Target, a lipocalin-like domain-containing protein from Flavobacteriaceae: MKKLILFLIVGVLFSCSNSNEDVLQTGNIINPKFDVNKMIGAWVNQTVKVNGQVFDYEHREHCGIDVFAFYNREGNPYEYHENVYTDDNCASHGITLEWKVKENMLIFFFGENLVLTYEVISIDDTYFTVLTSDDYDNDGTIDTIEITAKREDPYGWFD

Starting design, a 64-residue minibinder: MQFIGSIRDDGGRVYFVLRDDDGRIHEVPVDTEGVQRALAEMDDEEAAELLRALIRLRPRRIRR

Computed backbone of the complex, before any changes:
């Protein structure tokens, strides 16, 4: 066993000092594996892929469009906001959370409480694709769900 | 105040079912005003649970 030899382990762990920003930082962006600047803005869900099958995201078209937004501005750092129509009477609600990025994970908090986690698959100037797990079709089993959104700001939140 | 479930009425309107410290049950409509009122009676852990429930209310019907 090379445990002590390799280790001066301490050296290896301390050599993670080249990623020291992550170890020493209390920030919300740690070793990002995707372009976090492209994440900033407003997004509209287009498709959901469940168990290999692709479906259109069902906006309540007679009410409006569900929108999600990421901010990182002075005075509003690391803010996530969504507005979703919840019923056919066009009731809607806004959710505001704090976002964090660690490697390819996008993580949402309310205070210190974890609310939602995405694995980021890809992001570019037009599309944002993430994975999450949930009982999406309400059949009692957990599904892996791939959501693709398009960059779009229909309500002018970034004007 | 503690989130314990949700219900949908005949018109399709969604309500959160909450229990207060006295054990009384409240039905709060899931809209901006109702959610804001519920959050005002919650600590951060209770609020996080409510927010998780809100996220699960995103449309589940698939157009295909």
């Amino acid at each position: 066993m090379k445990k002590l030899i390799l280790f001066l382990i301490v050296g290896v762990l301390f050599s993670c000092s080249n990623s020291n920003e992550d170890v020493l930082q209390t920030g919300n962006i740690i070793n990002p594996k995707f372009d976090v600047n492209k994440m900033i803005g407003a997004w509209v869900n287009q498709t959901v892929k469940v168990n290999g099958q692709v479906f259109d995201y069902e906006h309540r078209e007679h009410c409006g469009i569900d929108v999600f937004a990421f901010y990182n501005r002075e005075g509003n750092p690391y803010e996530y906001h969504e507005n979703v129509y919840t019923d056919d009477n066009c009731a809607s609600h806004g959710i505001t959370l704090e976002w964090k990025v660690k490697e390819n994970m996008l993580i949402f908090f309310f205070g210190e409480n974890l609310v939602l986690t995405y694995e980021v698959i890809s992001i570019d100037d037009t599309y944002f694709t993430v994975l999450t797990s949930d009982d999406y079709d309400n059949d009692g089993t957990i599904d892996t769900i791939e959501i693709t959104a398009k960059r779009e700001d229909p309500y002018g939140w970034f004007d | 105040m503690q989130f314990i479930g949700s219900i949908r009425d005949d018109g399709g309107r969604v309500y959160f079912v909450l229990r207060d410290d006295d054990g009384r049950i409240h039905e709060v409509p899931v809209d901006t005003e109702g959610v804001q009122r519920a959050l005002a009676e919650m600590d951060d852990e209770e609020a996080a649970e409510l927010l998780r429930a809100l996220i699960r209310l995103r449309p589940r019907r698939i157009r295909r």

The site is a stretch of the target's β-strands and neighbouring loops. The strands present H93, I95, F110, V115, L116 and E82, and the loops supply Y57, Y136 and acidic residues such as E58 and D66. The binder lays its second helix across the strands and reaches the edge of the site near S92 with its first. All structures and binding outcomes here are computed estimates, and none has been measured. Each variant is compared with the parent sequence, the best design up to that point, and substitutions always refer to the binder.

L54Q+I55V changes two residues in helix 2, where L54 rests on target H93 and I95, and I55 on target L116. Seemingly, the variant's predicted affinity is far lower than that of the parent sequence. No reliable pose emerges. A polar amide and a shorter side chain probably cover this nonpolar surface poorly, though their effects cannot be separated.

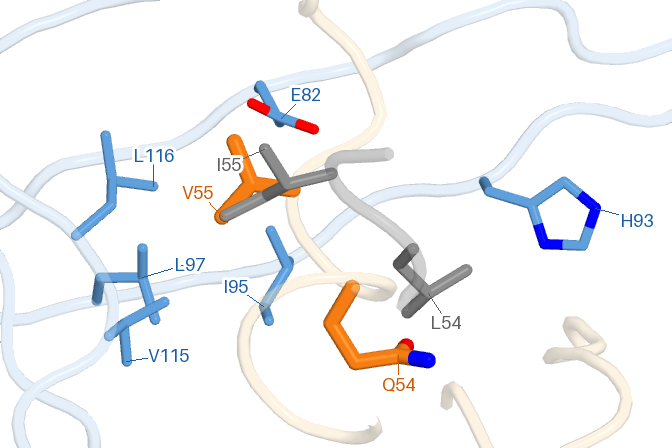
L54Q and I55V near target H93, I95 and L116, with old side chains in gray, new ones in orange and target residues in blue. These views use one predicted model apiece and draw its polar contacts as dashes; the text goes by what most predictions agree on, which may be fewer bonds.

T32S+A47V alters T32, which hydrogen-bonds to the backbone of target S92, and A47, which sits against target F110. The pair probably leaves the binder holding the target less tightly in the model. Its placement is uncertain. Serine keeps the hydroxyl but loses a methyl, while branched valine suits a helix less well and may crowd F110.

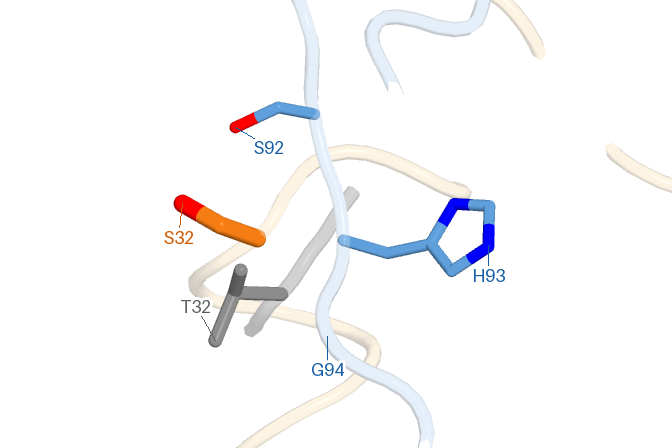
T32S, laid onto the earlier pose, beside target S92, H93 and G94.

A47S+L54A replaces the residue facing target F110 and the one facing target H93 and I95. Predicted binding comes out weaker than for the parent sequence, with no dependable pose. Both changes reduce hydrophobic character, so poorer burial of the target surface is a plausible cause.

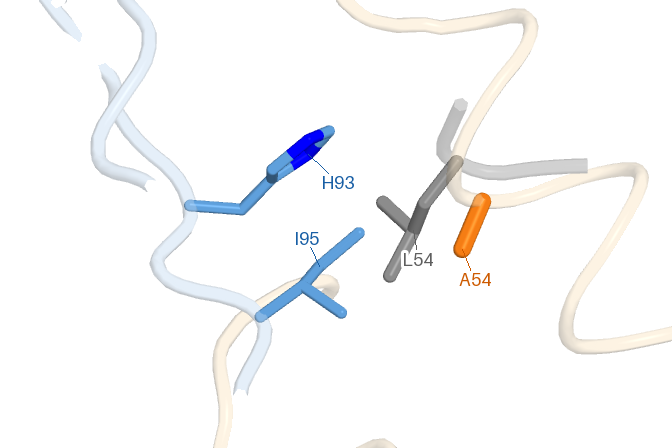
L54A beside target H93 and I95.

A48E+R60K changes A48, which lies against target N113, and binder R60, which only grazes target Y136. The modelled complex appears much less stable than the parent's, and its geometry is unresolved. Lysine preserves the charge at 60, making a larger, charged residue at 48 the more obvious suspect, but neither is tested alone.

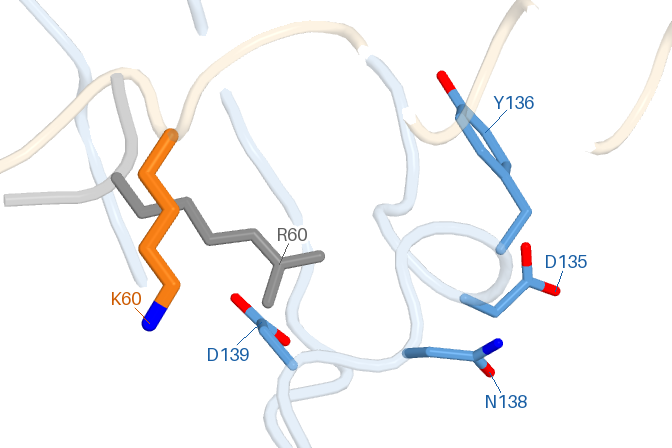
R60K near target D135, Y136 and N138.

R13K+R58E pairs a change at R13, marginally in touch with target D87 and N89, with one at R58, which forms a salt bridge to target E82 and a hydrogen bond to Y118. Adding these is expected to make binding weaker. The model finds no convincing pose. Glutamate at 58 would face another carboxylate, likely turning attraction into repulsion.

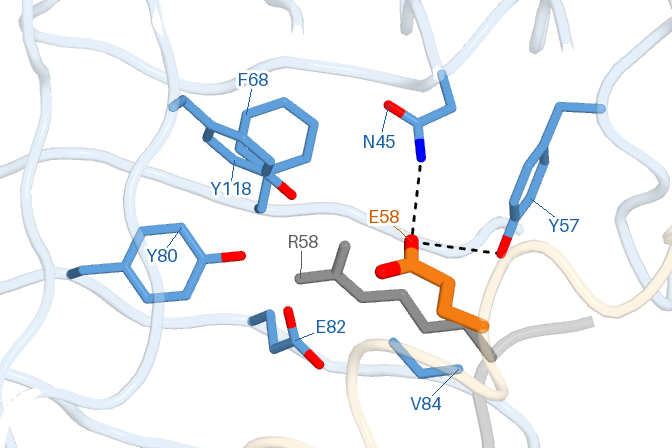
R58E among target Y57, E82 and Y118.

V35M+P59R+R64L changes V35, which brushes target H93, P59, which rests on target Y57, and R64, which brushes target F55. This variant's computed affinity seems higher, and it becomes the parent sequence. M35 now packs against H93, R59 against target Y136 and L64 against F55. Binder D44 also reaches target F110, although R58 loses its bond to target Y118 and R61 its salt bridge to target E58. Better packing may explain the gain, and removing proline may ease the end of the helix, but no one substitution can take the credit.

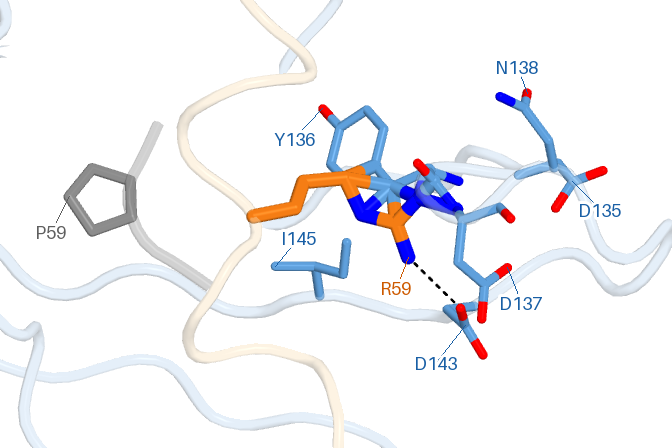
P59R, with the old binder laid onto the new pose, near target D135, Y136 and I145.

V14I+R61K alters V14, at the fringe of target T86 and D87, and R61, which hydrogen-bonds to the backbone of target E58. The model suggests that the pair leaves the binder holding more tightly, and both are carried forward. I14 remains peripheral, K61 lies against target Y136, and binder L64 slips off target F55. These contacts do not clearly explain the gain.

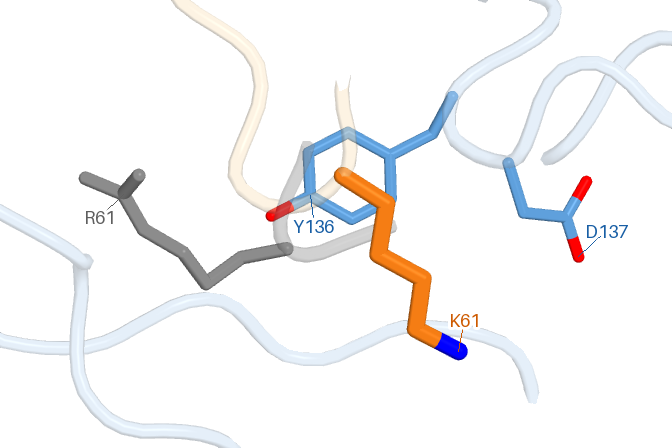
R61K, with the old binder laid onto the new pose, beside target Y136 and D137.

Q36D+D44E changes Q36, which has no lasting contact with the target, and D44, which touches target F110. Predicted binding comes out stronger, giving a new parent sequence. D36 still makes no lasting contact, but E44 lies along target F110 and G111 and hydrogen-bonds to N113 and the E112 backbone. The extra methylene plausibly brings the carboxylate within reach of this loop. Elsewhere, binder R60 bonds to the backbone of target Y136, and K61 settles against target Y57 and E58, so the benefit may be spread out.

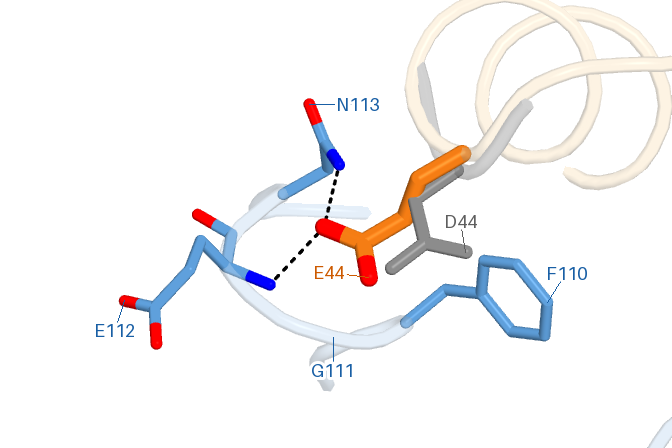
D44E beside target F110, G111, E112 and N113.

L54F replaces the leucine lying on target H93 and I95. The modelled complex appears more stable, and the substitution joins the parent sequence. F54 keeps both contacts and extends to target V84. Binder I55 gains target I95, L57 gains T86, and R63 bonds to the backbone of target Y57. The ring probably fills a hydrophobic patch that leucine only partly covers, consistent with the losses in the glutamine and alanine variants.

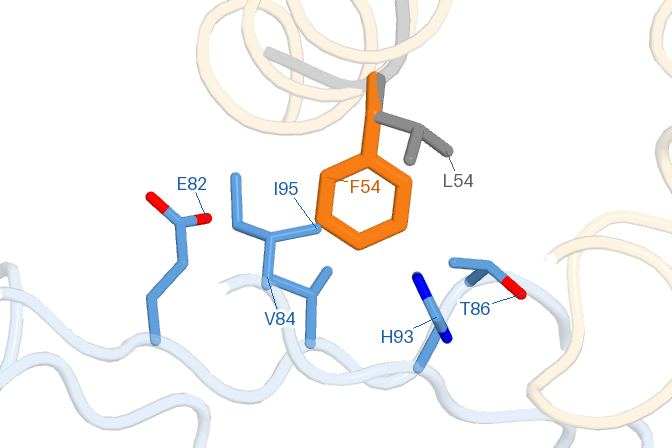
L54F among target V84, H93 and I95.

M35R+R58P changes M35, on target H93, and R58, which in this parent lies against target Y57 and V84 and bonds to E82 and Y118. Adding the pair should, by prediction, make binding much weaker. R35 trades its packing for a hydrogen bond to the target G94 backbone. P58 still touches Y57 and V84 but loses the polar bonds, and binder F54 leaves V84. Losing the salt bridge and putting proline into the helix are both likely costs.

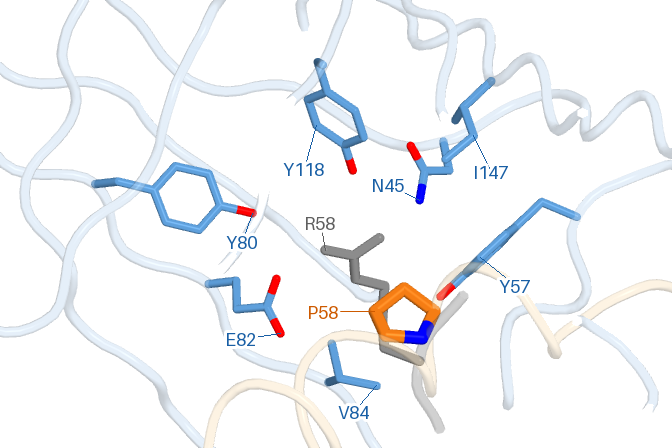
R58P among target Y57, E82, V84 and Y118.

E44Y+A47D+L57A alters E44, which grips target F110 to N113, A47, on target F110, and L57, on target T86. Predicted affinity seems far lower than the parent's, and no pose is trustworthy. The loss of the glutamate's bonds, a charge against the F110 ring and reduced packing at 57 could each contribute.

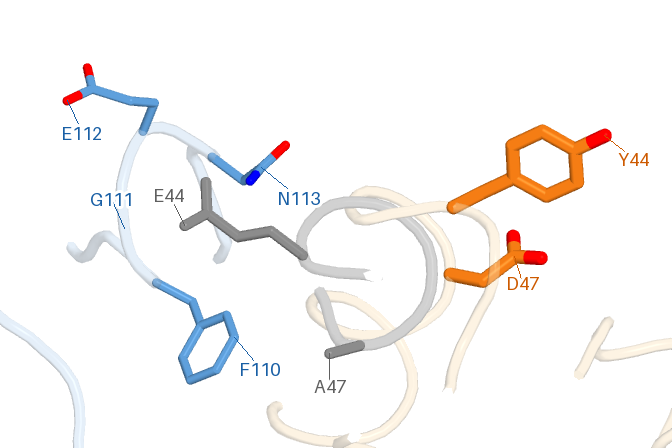
E44Y and A47D, laid onto the earlier pose, beside target F110, E112 and N113.

M35I+K61R changes M35, on target H93, and K61, which now forms a salt bridge to target D66, bonds to the backbones of E58 and Y85, and lies near the like charge of target R60. In the model, this probably leaves the binder holding far less tightly. I35 still touches H93, and R61 keeps the salt bridge but presses against target R60. Binder R60 loses a salt bridge to target D134. Crowding of positive charges may contribute, though the retained contacts leave the size of the loss unexplained.

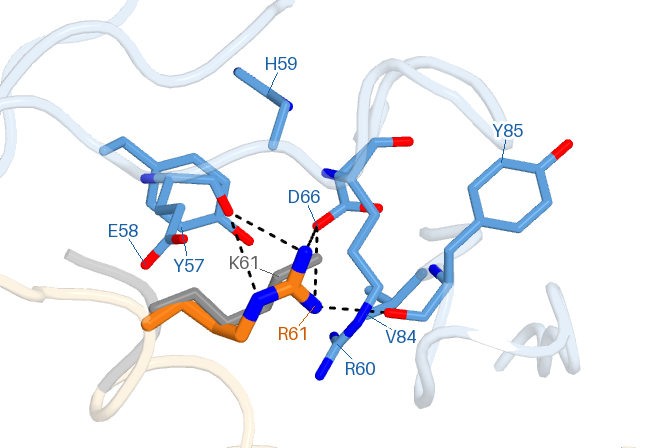
K61R among target Y57, E58, R60, D66 and Y85.

D31P+E45R+L51Q changes D31, which skims target A91 to H93, E45, which skims target N113, and L51, which sits on target I95 and F110. Computed binding comes out much weaker, without a credible pose. A polar amide between two hydrophobic residues is a likely liability, though the proline and the charge reversal may also matter.

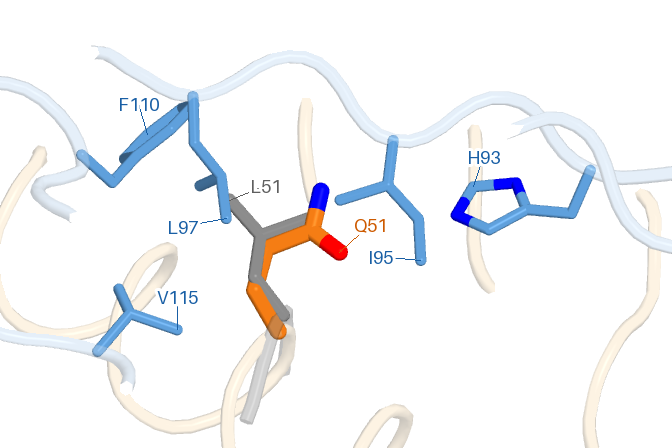
L51Q near target I95, F110 and V115.

K61R alone replaces the lysine that pairs with target D66 beside target R60. The predicted complex appears less stable than the parent's. Arginine keeps the salt bridge and hydrogen-bonds to target Y57, but again lies against target R60, and binder R60 again loses target D134. The slimmer lysine probably fits better beside a positive neighbour, in keeping with the earlier gain from V14I+R61K. The steeper drop with M35I+K61R suggests that isoleucine at 35 has its own cost.

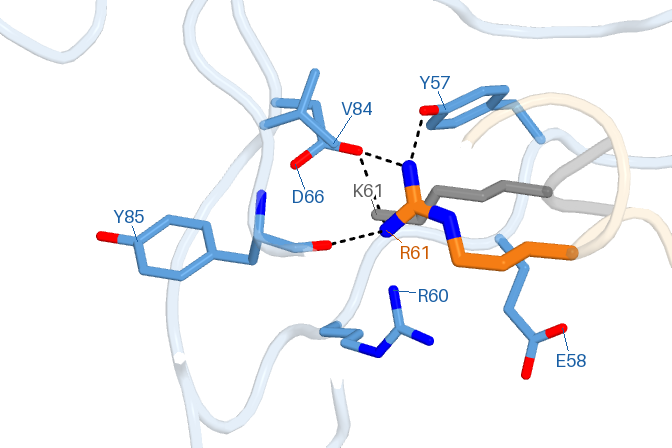
K61R beside target Y57, R60, D66 and Y85.

K61R+I62A combines that exchange near target D66 with a change at I62, which lies on target V48, F55 and Y136. Adding both is expected to make binding weaker. R61 sits much as before, and A62 retains only Y136. The loss is broadly like that of K61R alone, so the cost of the missing packing is unclear.

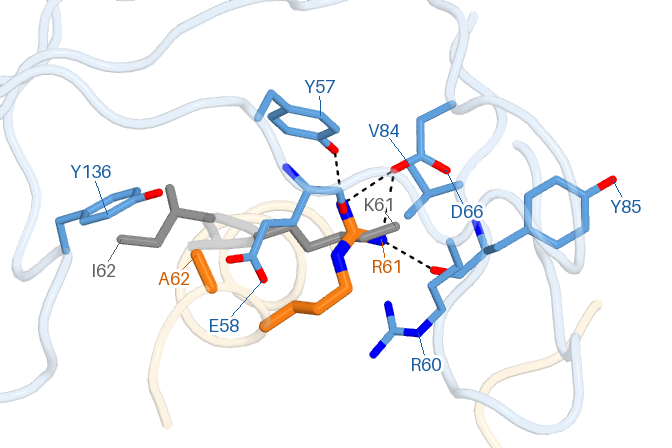
K61R and I62A near target R60, D66 and Y136.

R13Y+A48Y changes R13, at the edge of target D87 and N89, and A48, against target N113. Seemingly, modelled affinity is far below that of the parent sequence. No reliable pose is found. As with glutamate, there may be too little room at 48 for the new side chain.

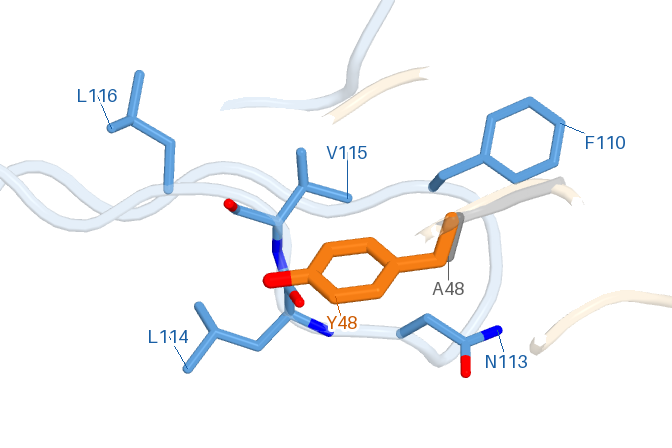
A48Y, laid onto the earlier pose, near target F110, N113 and V115.

G11H+A48M alters loop residue G11, just within reach of target N89, and again the alanine on target N113. The prediction is that these leave the binder holding much less tightly, with its position undetermined. Charged, aromatic and flexible nonpolar replacements at 48 have all accompanied large losses. That points to size as the problem, although each came with another substitution, here the removal of a loop glycine.

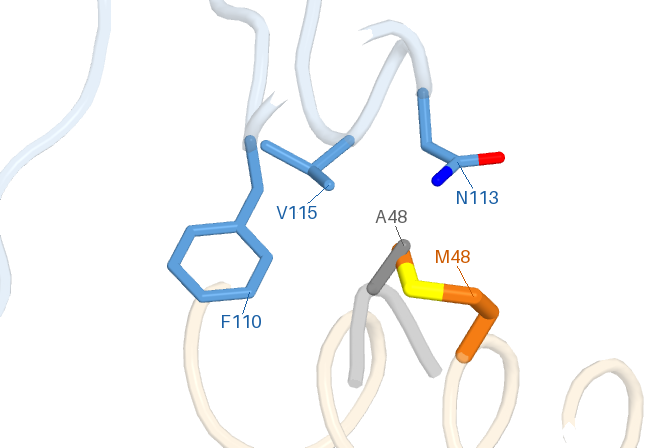
A48M near target F110, N113 and V115.

F54L+I55E+R58M changes F54, on target V84, H93 and I95, I55, on target I95 and L116, and R58, the partner of target E82 and Y118. Predicted binding comes out far weaker. The binder takes a different pose, with L54 on target I95 and V115, E55 on V115, and M58 among E82, I95, L97 and L116. A smaller residue at 54, a charge on the hydrophobic face and a lost salt bridge probably leave little to hold the original arrangement.

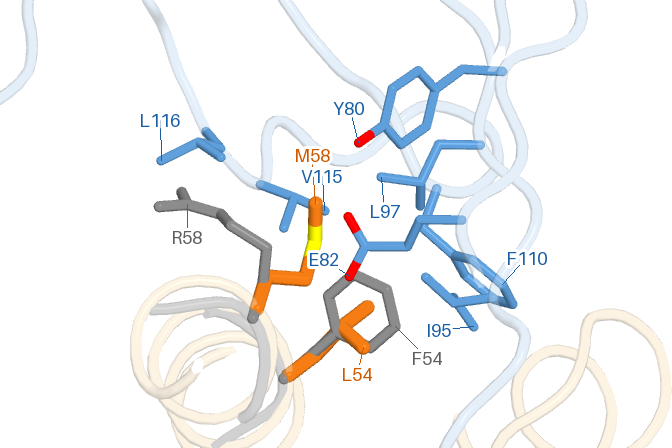
F54L and R58M, with the old binder laid onto the new pose, near target E82, I95, L97 and V115.

R60Y replaces the binder arginine that forms a salt bridge to target D134, bonds to the backbones of D135 and Y136, and rests on Y136. The modelled complex appears much less stable. Y60 makes no lasting contact, and binder R59 loses its packing against target T132 and D134. This acidic stretch seems to need a long, positive hydrogen-bond donor, a role tyrosine cannot fill.

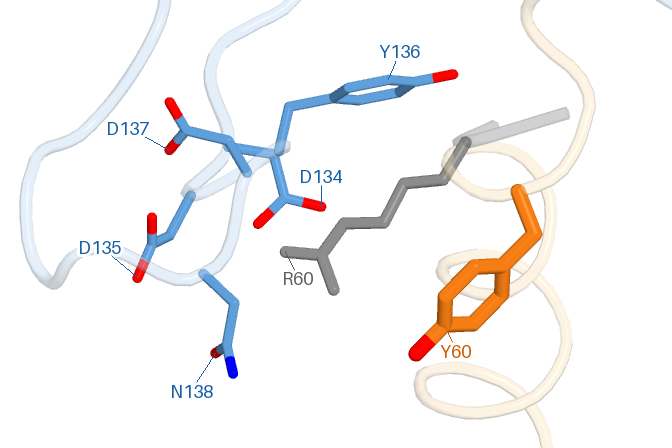
R60Y near target D134, D135 and Y136.

The best design overall is the parent sequence established by L54F. It carries V14I+V35M+Q36D+D44E+L54F+P59R+R61K+R64L, has a confidently modelled interface, and is predicted to bind far better than the starting design.

Its sequence: MQFIGSIRDDGGRIYFVLRDDDGRIHEVPVDTEGMDRALAEMDEEEAAELLRAFIRLRRRKIRL

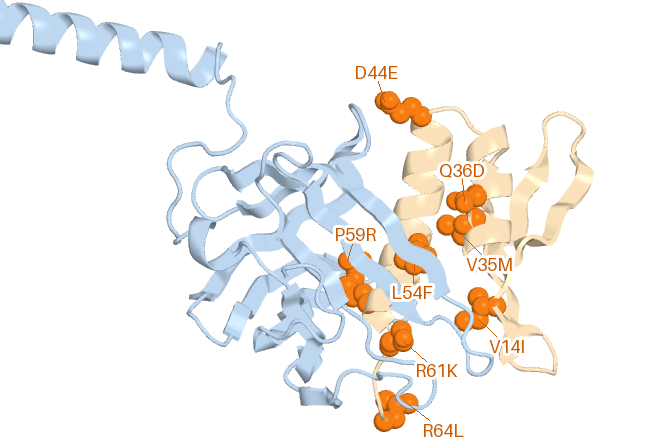
The final complex, with the target in pale blue, the binder in pale orange and side chains that differ from the start as orange spheres.

The predictions favor a hydrophobic face on helix 2, with binder L51, F54 and I55 covering target V84, H93, I95, F110 and L116, and with phenylalanine preferred to leucine at 54. They favor keeping alanine at 47 and 48, close against target F110 and N113. Around this core, binder E44 bonds to the target's G111 to N113 loop, M35 rests on target H93, and T32 holds the backbone of target S92.

The target's acidic residues call for well-placed positive side chains: arginine at 58 for E82, arginines at 59 and 60 for D134, and lysine rather than arginine at 61 for D66, beside the target's own R60. The evidence is cleanest at 54, 60 and 61, where substitutions are tested singly. The predictions disfavor polar or charged groups on the hydrophobic face, bulk at 48, and removal of the positive charge at 58 or 60.